The target is a bacterial high-potential iron-sulfur protein, and the starting design is a nanobody, numbered sequentially along its chain.

Target: MTDETSRRNVLRAGLGMLAGALIPARALAQQKIAQKLVQYQEKPKGPQECDNCLHFVPPASCKMVDGKINPKGWCQLYAPKPKS

Starting design: QVQLQESGGGLVQAGGSLRLSCAASGGISSDFLAAWFRQAPGKAREFAAGILGSEDITDYEDSVKGRFTISRDNAKNTMYLQMNSLKPEDTAVYYCAAVTRTYDGSGGPYVTEMYWGKGTQVTVSS

Predicted starting complex, target first:
């Protein structure tokens, strides 16, 4: 009556490996638009800049545009945040 | 709200050609930013081709450059992807996407999100 202990130990060991092997890094970066296509620049356009854009994700990302984003940058997808 | 509808997918032999179409409607316009993404089996959805603005600025993923051509007909609110010299690795579900500018009366036109089609299957046999 010792087989149940071995079965339970195998099940515990199996769970740990699946989480680490199934998440390729490419999945996160490739669903966004390239900076070149949207004419991204690292300077503001007048009062418009990424740190006051609806799509900005601090400290240096965008919901729609791929890659690292300068908070003082700008692109063609700019939208102002809603006024509170 | 019917927004984007792809058509023109199917089965084609390697070296062949297909033209995909994407009709925009329901308040969605493809005249600002339009793009094609694709998702191959076991891979993430990836950018393939895009076109921006009245100057039709285009960009292509390196693996399709020279073989695929994005275009659009703004009078029909429709965009196209001409795919030539197809390879088995081009097999994927192809999604059209568009970014529509909206106007809320407080300034210029604004972008709020990207809209997606439901996808069309392209299968390239060797």
């Amino acid at each position: 009556m010792t087989d149940e202990t071995s079965r339970r130990n195998v099940l515990r060991a199996g769970l740990g490996m699946l989480a680490g092997a199934l998440i390729p890094a490419r999945a996160l970066a490739q669903q966004k638009i390239a900076q070149k296509l949207v004419q991204y620049q690292e300077k503001p356009k007048g009062p418009q800049e990424c740190d006051n854009c609806l799509h900005f994700v601090p400290p240096a990302s965008c919901k729609m545009v791929d890659g690292k984003i300068n908070p003082k940058g700008w692109c063609q997808l700019y939208a102002p945040k809603p006024k509170s | 709200q019917v927004q984007l509808q792809e058509s023109g997918g199917g089965l084609v032999q390697a070296g062949g050609s297909l033209r995909l179409s994407c009709a925009a409607s329901g308040g969605i316009s493809s005249d600002f930013l339009a793009a094609w993404f694709r998702q191959a089996p076991g891979k993430a959805r990836e950018f393939a081709a895009g076109i921006l603005g009245s100057e039709d600025i285009t960009d292509y993923e390196d693996s399709v450059k020279g073989r695929f051509t994005i275009s659009r007909d703004n009078a029909k609110n429709t965009m196209y992807l001409q795919m030539n010299s197809l390879k088995p690795e081009d097999t994927a579900v192809y999604y059209c996407a568009a970014v529509t500018r909206t106007y809320d009366g407080s300034g210029g036109p604004y972008v709020t999100e990207m809209y997606w089609g439901k996808g069309t299957q392209v299968t390239v046999s060797s």

The nanobody's framework rests against target A27, Q30, Q31 and L37. Its CDR1 loop meets target I33, Q76 and L77, CDR2 covers target L37 to Q39 and Q76, and CDR3 reaches target I33, H55, M64, L77, A79 and P80.

Every structure and every effect on binding here comes from a prediction model, with nothing measured. Substitutions are always in the binder, and each variant is compared with the parent, the best design up to that point.

## Variant 1

Problem: Binder F32 packs against target Q76 and L77, V111 contacts target H55, M64 and L77, T112 grazes target H55, and I28 has no steady partner. What do I28T, F32K, V111P and T112Y do?

Solution: Predicted affinity rises, and this becomes the parent. The pose shifts: K32 hydrogen-bonds to target Q76, P111 meets target L54, and Y112 packs against target H55 and L77, taking over the backbone hydrogen bond to H55. Binder P109 gains target L54 and P82, while T28 stays free. The lysine's bonds and the tyrosine's broad ring may both help, though neither is isolated.

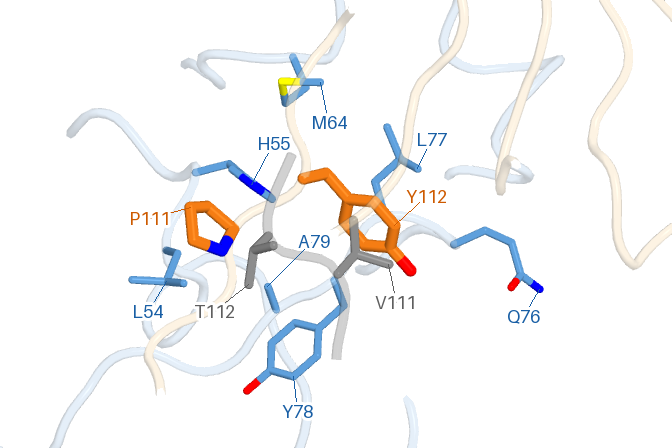
T112Y and V111P near target L54, H55 and L77, with old side chains gray, new ones orange and target residues blue. Dashes in these pictures mark polar contacts in a single prediction; only those that persist from model to model count as bonds in the text.

## Variant 2

Problem: Binder E55 brushes target Q39 and Q76, and P109 lies against target L54 and P82. How do E55R and P109V fare?

Solution: The variant scores below the parent. R55 finds no steady partner, and V109 packs against target P80 instead. Either the charge reversal or the displaced contact could be responsible.

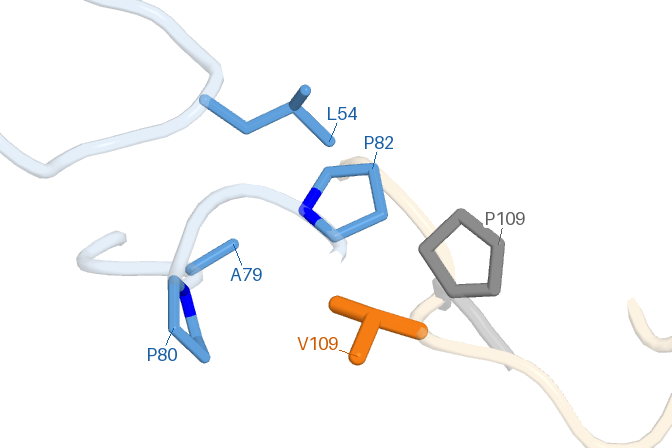
P109V with target L54, A79, P80 and P82.

## Variant 3

Problem: Neither S54 in the binder's CDR2 nor G107 in its CDR3 steadily touches the target. What follows from S54K and G107R?

Solution: The predicted effect is positive, and both are carried forward. Neither new side chain makes a steady contact, while binder L52 gains target V38 and I57 loses target Q39. These contacts do not explain the gain.

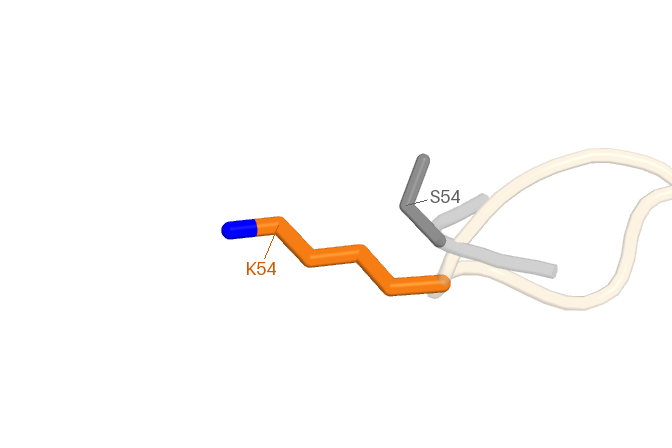
S54K, with the old binder laid onto the new pose and no target residue close enough to draw.

## Variant 4

Problem: Binder K32 hydrogen-bonds to target Q76, P109 meets target L54 and P82, Y112 covers target H55 and L77, and M114 touches target I33. What about K32S, P109M, Y112R and M114T?

Solution: Predicted affinity falls sharply, and the model cannot place the binder reliably. Shortening two side chains and swapping a ring for a charge plausibly disturbs too many contacts at once.

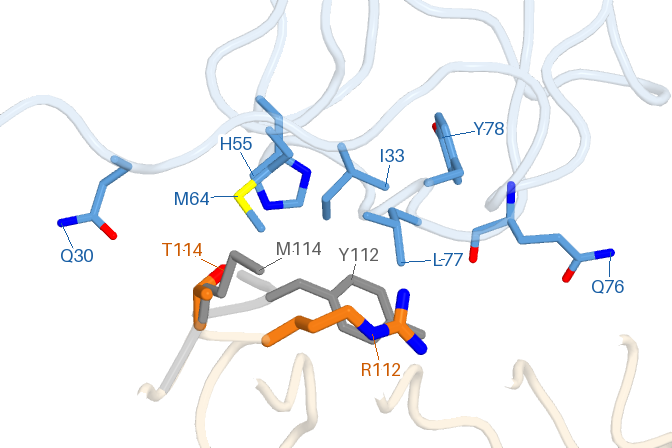
Y112R and M114T laid onto the parent's pose, near target I33, H55 and L77.

## Variant 5

Problem: In CDR2, binder L52 packs against target V38, Q39 and Q76, and I57 skims target Q39. What happens with L52K and I57Q?

Solution: The pair is computed to be strongly unfavorable, with no trustworthy pose. Both replace hydrocarbon with polar groups, so this patch may prefer nonpolar cover despite its glutamines.

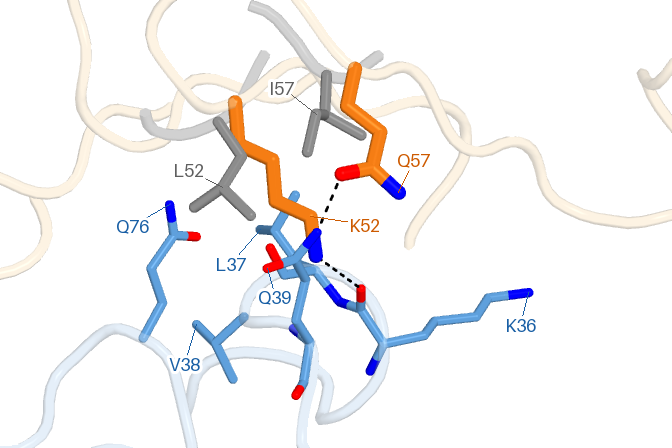
L52K and I57Q near target L37, V38, Q39 and Q76.

## Variant 6

Problem: Binder L33 touches target I33, and Y112 lies against target H55 and L77. What is the effect of L33F and Y112N?

Solution: The variant scores far below the parent. F33 adds target L37. N112 keeps the backbone hydrogen bond but trades packing against target H55 and L77 for M64, and binder P109 loses target L54. The missing ring is a likely cause, although F33 may contribute.

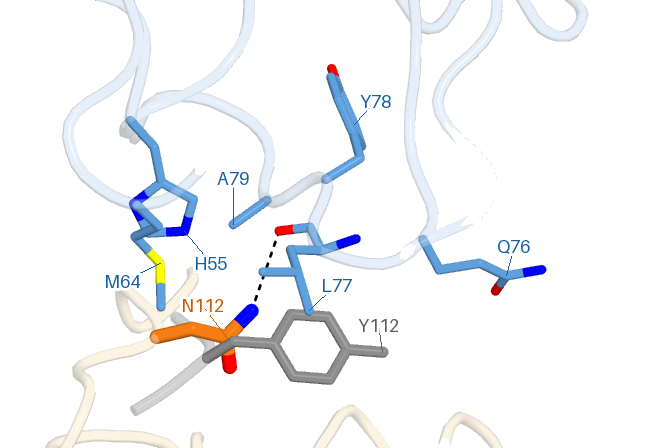
Y112N with target H55, M64 and L77.

## Variant 7

Problem: Binder P109 and P111 both rest on target L54, with P109 also reaching P82. How does CDR3 respond to P109G and P111F?

Solution: Predicted affinity is much lower, and the binder's placement becomes uncertain. Glycine offers no side chain for packing, and removing both prolines may loosen the loop.

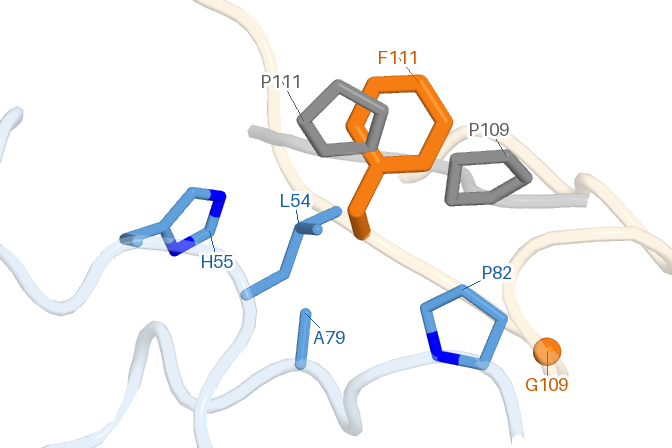
P111F and P109G near target L54, H55, A79 and P82.

## Variant 8

Problem: Binder D31 and T100 lack steady partners, while P109 contacts target L54 and P82. Where do D31I, T100V and P109V lead?

Solution: This variant scores above the parent and replaces it. V109 holds both contacts, and I31 and V100 remain free. Binder F37 and V99 gain target I33 and I57 regains target Q39, although L52 loses target V38 and D59 loses a salt bridge to target K36. Better burial of target I33 may explain the gain. P109V also appeared in variant 2, so its own effect is unclear.

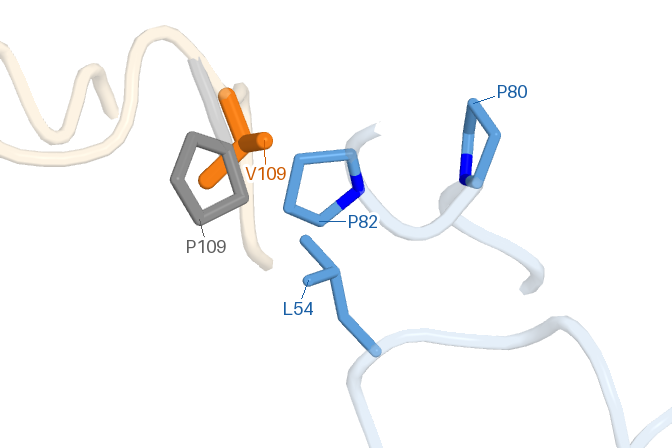
P109V with target L54, P80 and P82.

## Variant 9

Problem: Binder R107 grazes target L54 and P82, and Y112 packs against target H55 and L77. What comes of R107T and Y112S?

Solution: The predicted effect is strongly negative. T107 packs against target P82, and binder R101 gains a hydrogen bond to the backbone of target Y78. S112, like N112, keeps its backbone hydrogen bond but packs only against target M64, suggesting that this bond cannot substitute for the ring.

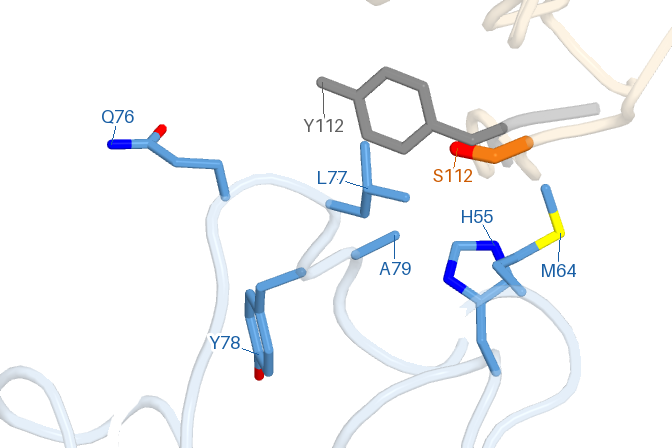
Y112S with target H55, M64, L77 and Y78.

## Variant 10

Problem: Binder D59 rests against target K36 and L37, and Y112 against target H55 and L77. How do D59G and Y112H compare?

Solution: Predicted affinity falls. G59 only brushes target L37. H112 keeps the backbone bond to target H55, packs against target M64 and L77, and hydrogen-bonds to L77's backbone. A smaller ring may partly stand in for tyrosine, and losing the aspartate beside a lysine could also cost something.

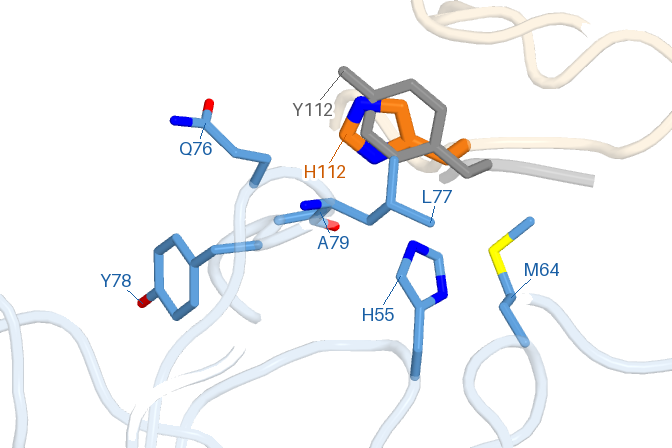
Y112H with target H55, M64 and L77.

## Variant 11

Problem: Binder V99 contacts target I33, M64 and L77, and Y112 target H55 and L77. V109 packs against target L54 and P82, which R107 skims. What do V99P, R107G, V109P and Y112S do?

Solution: They are computed to be very unfavorable, leaving no dependable pose. G107 and P109 were tolerated in earlier parents, so suspicion falls on the lost ring and on a proline that may distort the base of CDR3.

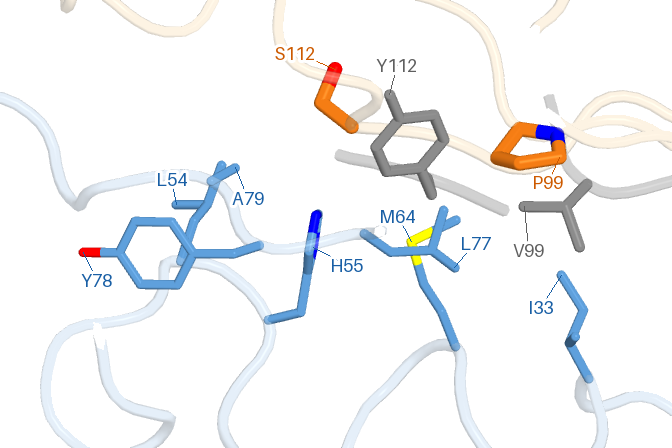
Y112S and V99P near target I33, H55, M64 and L77.

## Variant 12

Problem: Binder L52 packs against target L37, Q39 and Q76, V109 meets target L54 and P82, and Y110 grazes target L54 and A79. What changes with L52S, V109F and Y110W?

Solution: Predicted affinity is lower than the parent's. The larger rings reach no new partners, S52 just brushes target L37, and binder K32 loses its hydrogen bond to target Q76. Thinner coverage around that glutamine is a plausible cause.

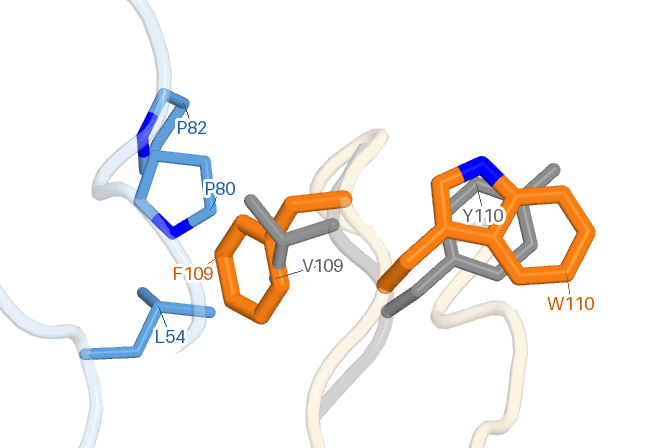
V109F and Y110W near target L54, P80 and P82.

## Variant 13

Problem: Binder E55 and T102 have no steady contacts, V99 touches target I33, M64 and L77, and Y112 covers target H55 and L77. How do E55R, V99I, T102V and Y112H fare?

Solution: The predicted effect is negative. I99 keeps the same partners, R55 skims target Q39 and Q76, and V102 stays free. H112 adds hydrogen bonds to target H55 and L77, but binder K32 loses its bond to target Q76. E55R and Y112H have each accompanied an earlier loss, so either may contribute.

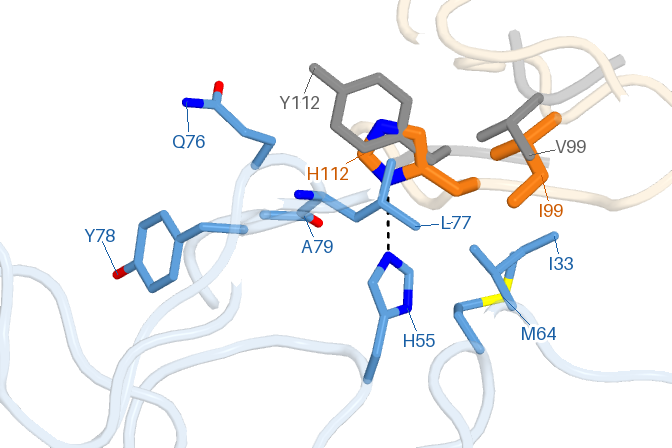
Y112H and V99I near target I33, H55, M64 and L77.

## Variant 14

Problem: Binder G50 and T58 lightly touch target L37, and V109 lies against target L54 and P82. What results from G50N, T58N and V109F?

Solution: Predicted affinity falls steeply. F109 keeps its partners, N50 still grazes target L37, and N58 loses contact. The pose shifts, restoring binder D59's salt bridge but pulling binder L33 and F37 off target I33 and R45 off target Q31. There may be little room for a side chain at position 50.

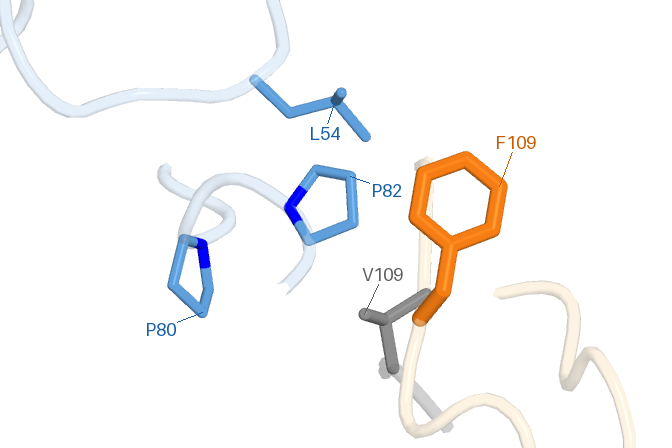
V109F with target L54, P80 and P82.

## Variant 15

Problem: Binder G50 skims target L37, I57 packs against target Q39, and V109 contacts target L54 and P82, with R107 at their edge. What about G50D, I57V, R107Y and V109I?

Solution: The variant scores far below the parent, with no reliable pose. Replacing glycine with an acid beside a leucine is a plausible cause, though the other three substitutions cannot be cleared.

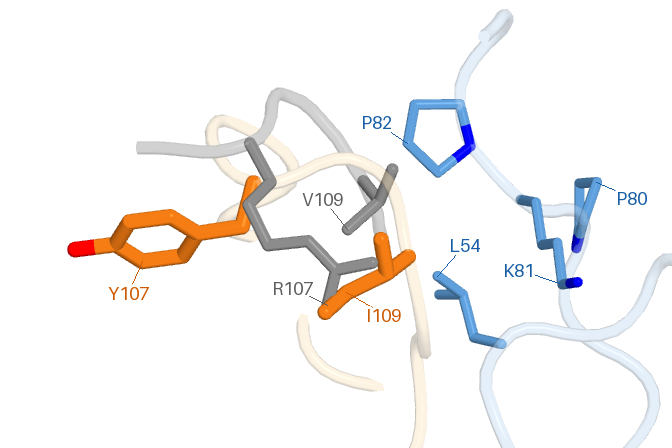
V109I and R107Y laid onto the parent's pose, near target L54, P80, K81 and P82.

## Variant 16

Problem: Binder I57 meets target Q39, P111 target L54, and Y112 target H55 and L77, while E113 brushes target M64. What do I57L, P111V, Y112R and E113L bring?

Solution: The predicted effect is heavily negative, and no convincing pose emerges. Removing the proline and tyrosine together may undo the fit of CDR3.

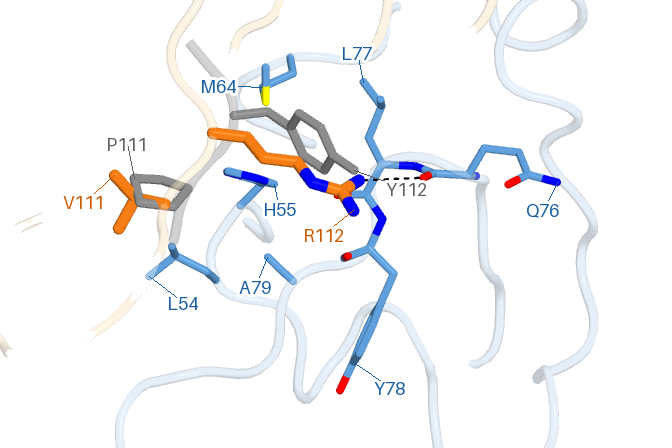
Y112R and P111V near target L54, H55, M64 and L77.

## What the target wants

The best design is variant 8, which carries the substitutions of variants 1, 3 and 8. Its predicted affinity is far higher than the starting design's, and its interface is modelled with confidence.

Final design: QVQLQESGGGLVQAGGSLRLSCAASGGTSSIKLAAWFRQAPGKAREFAAGILGKEDITDYEDSVKGRFTISRDNAKNTMYLQMNSLKPEDTAVYYCAAVVRTYDGSRGVYPYEMYWGKGTQVTVSS

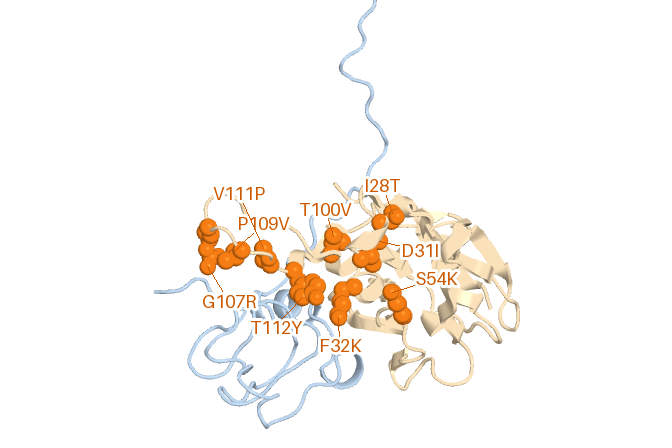
The final complex, target pale blue and binder pale orange, with side chains that differ from the start as orange spheres.

The predictions favor nonpolar cover for target I33, supplied by binder L33, F37, V99 and M114, and for target L37, supplied by binder L33, F47 and L52. They favor tyrosine at binder 112 against target H55 and L77, with proline at 111 and valine or proline at 109 beside target L54. Around target Q39 and Q76, the preferred arrangement is aliphatic residues at binder 52 and 57 and a hydrogen-bonding lysine at 32.

The predictions argue against small polar or charged residues at binder 112, polar residues at 52, and replacing G50 with asparagine or aspartate. Extra hydrogen bonds or bulkier rings do not guarantee a predicted gain. Because every variant combines substitutions, these preferences are inferences from recurring patterns.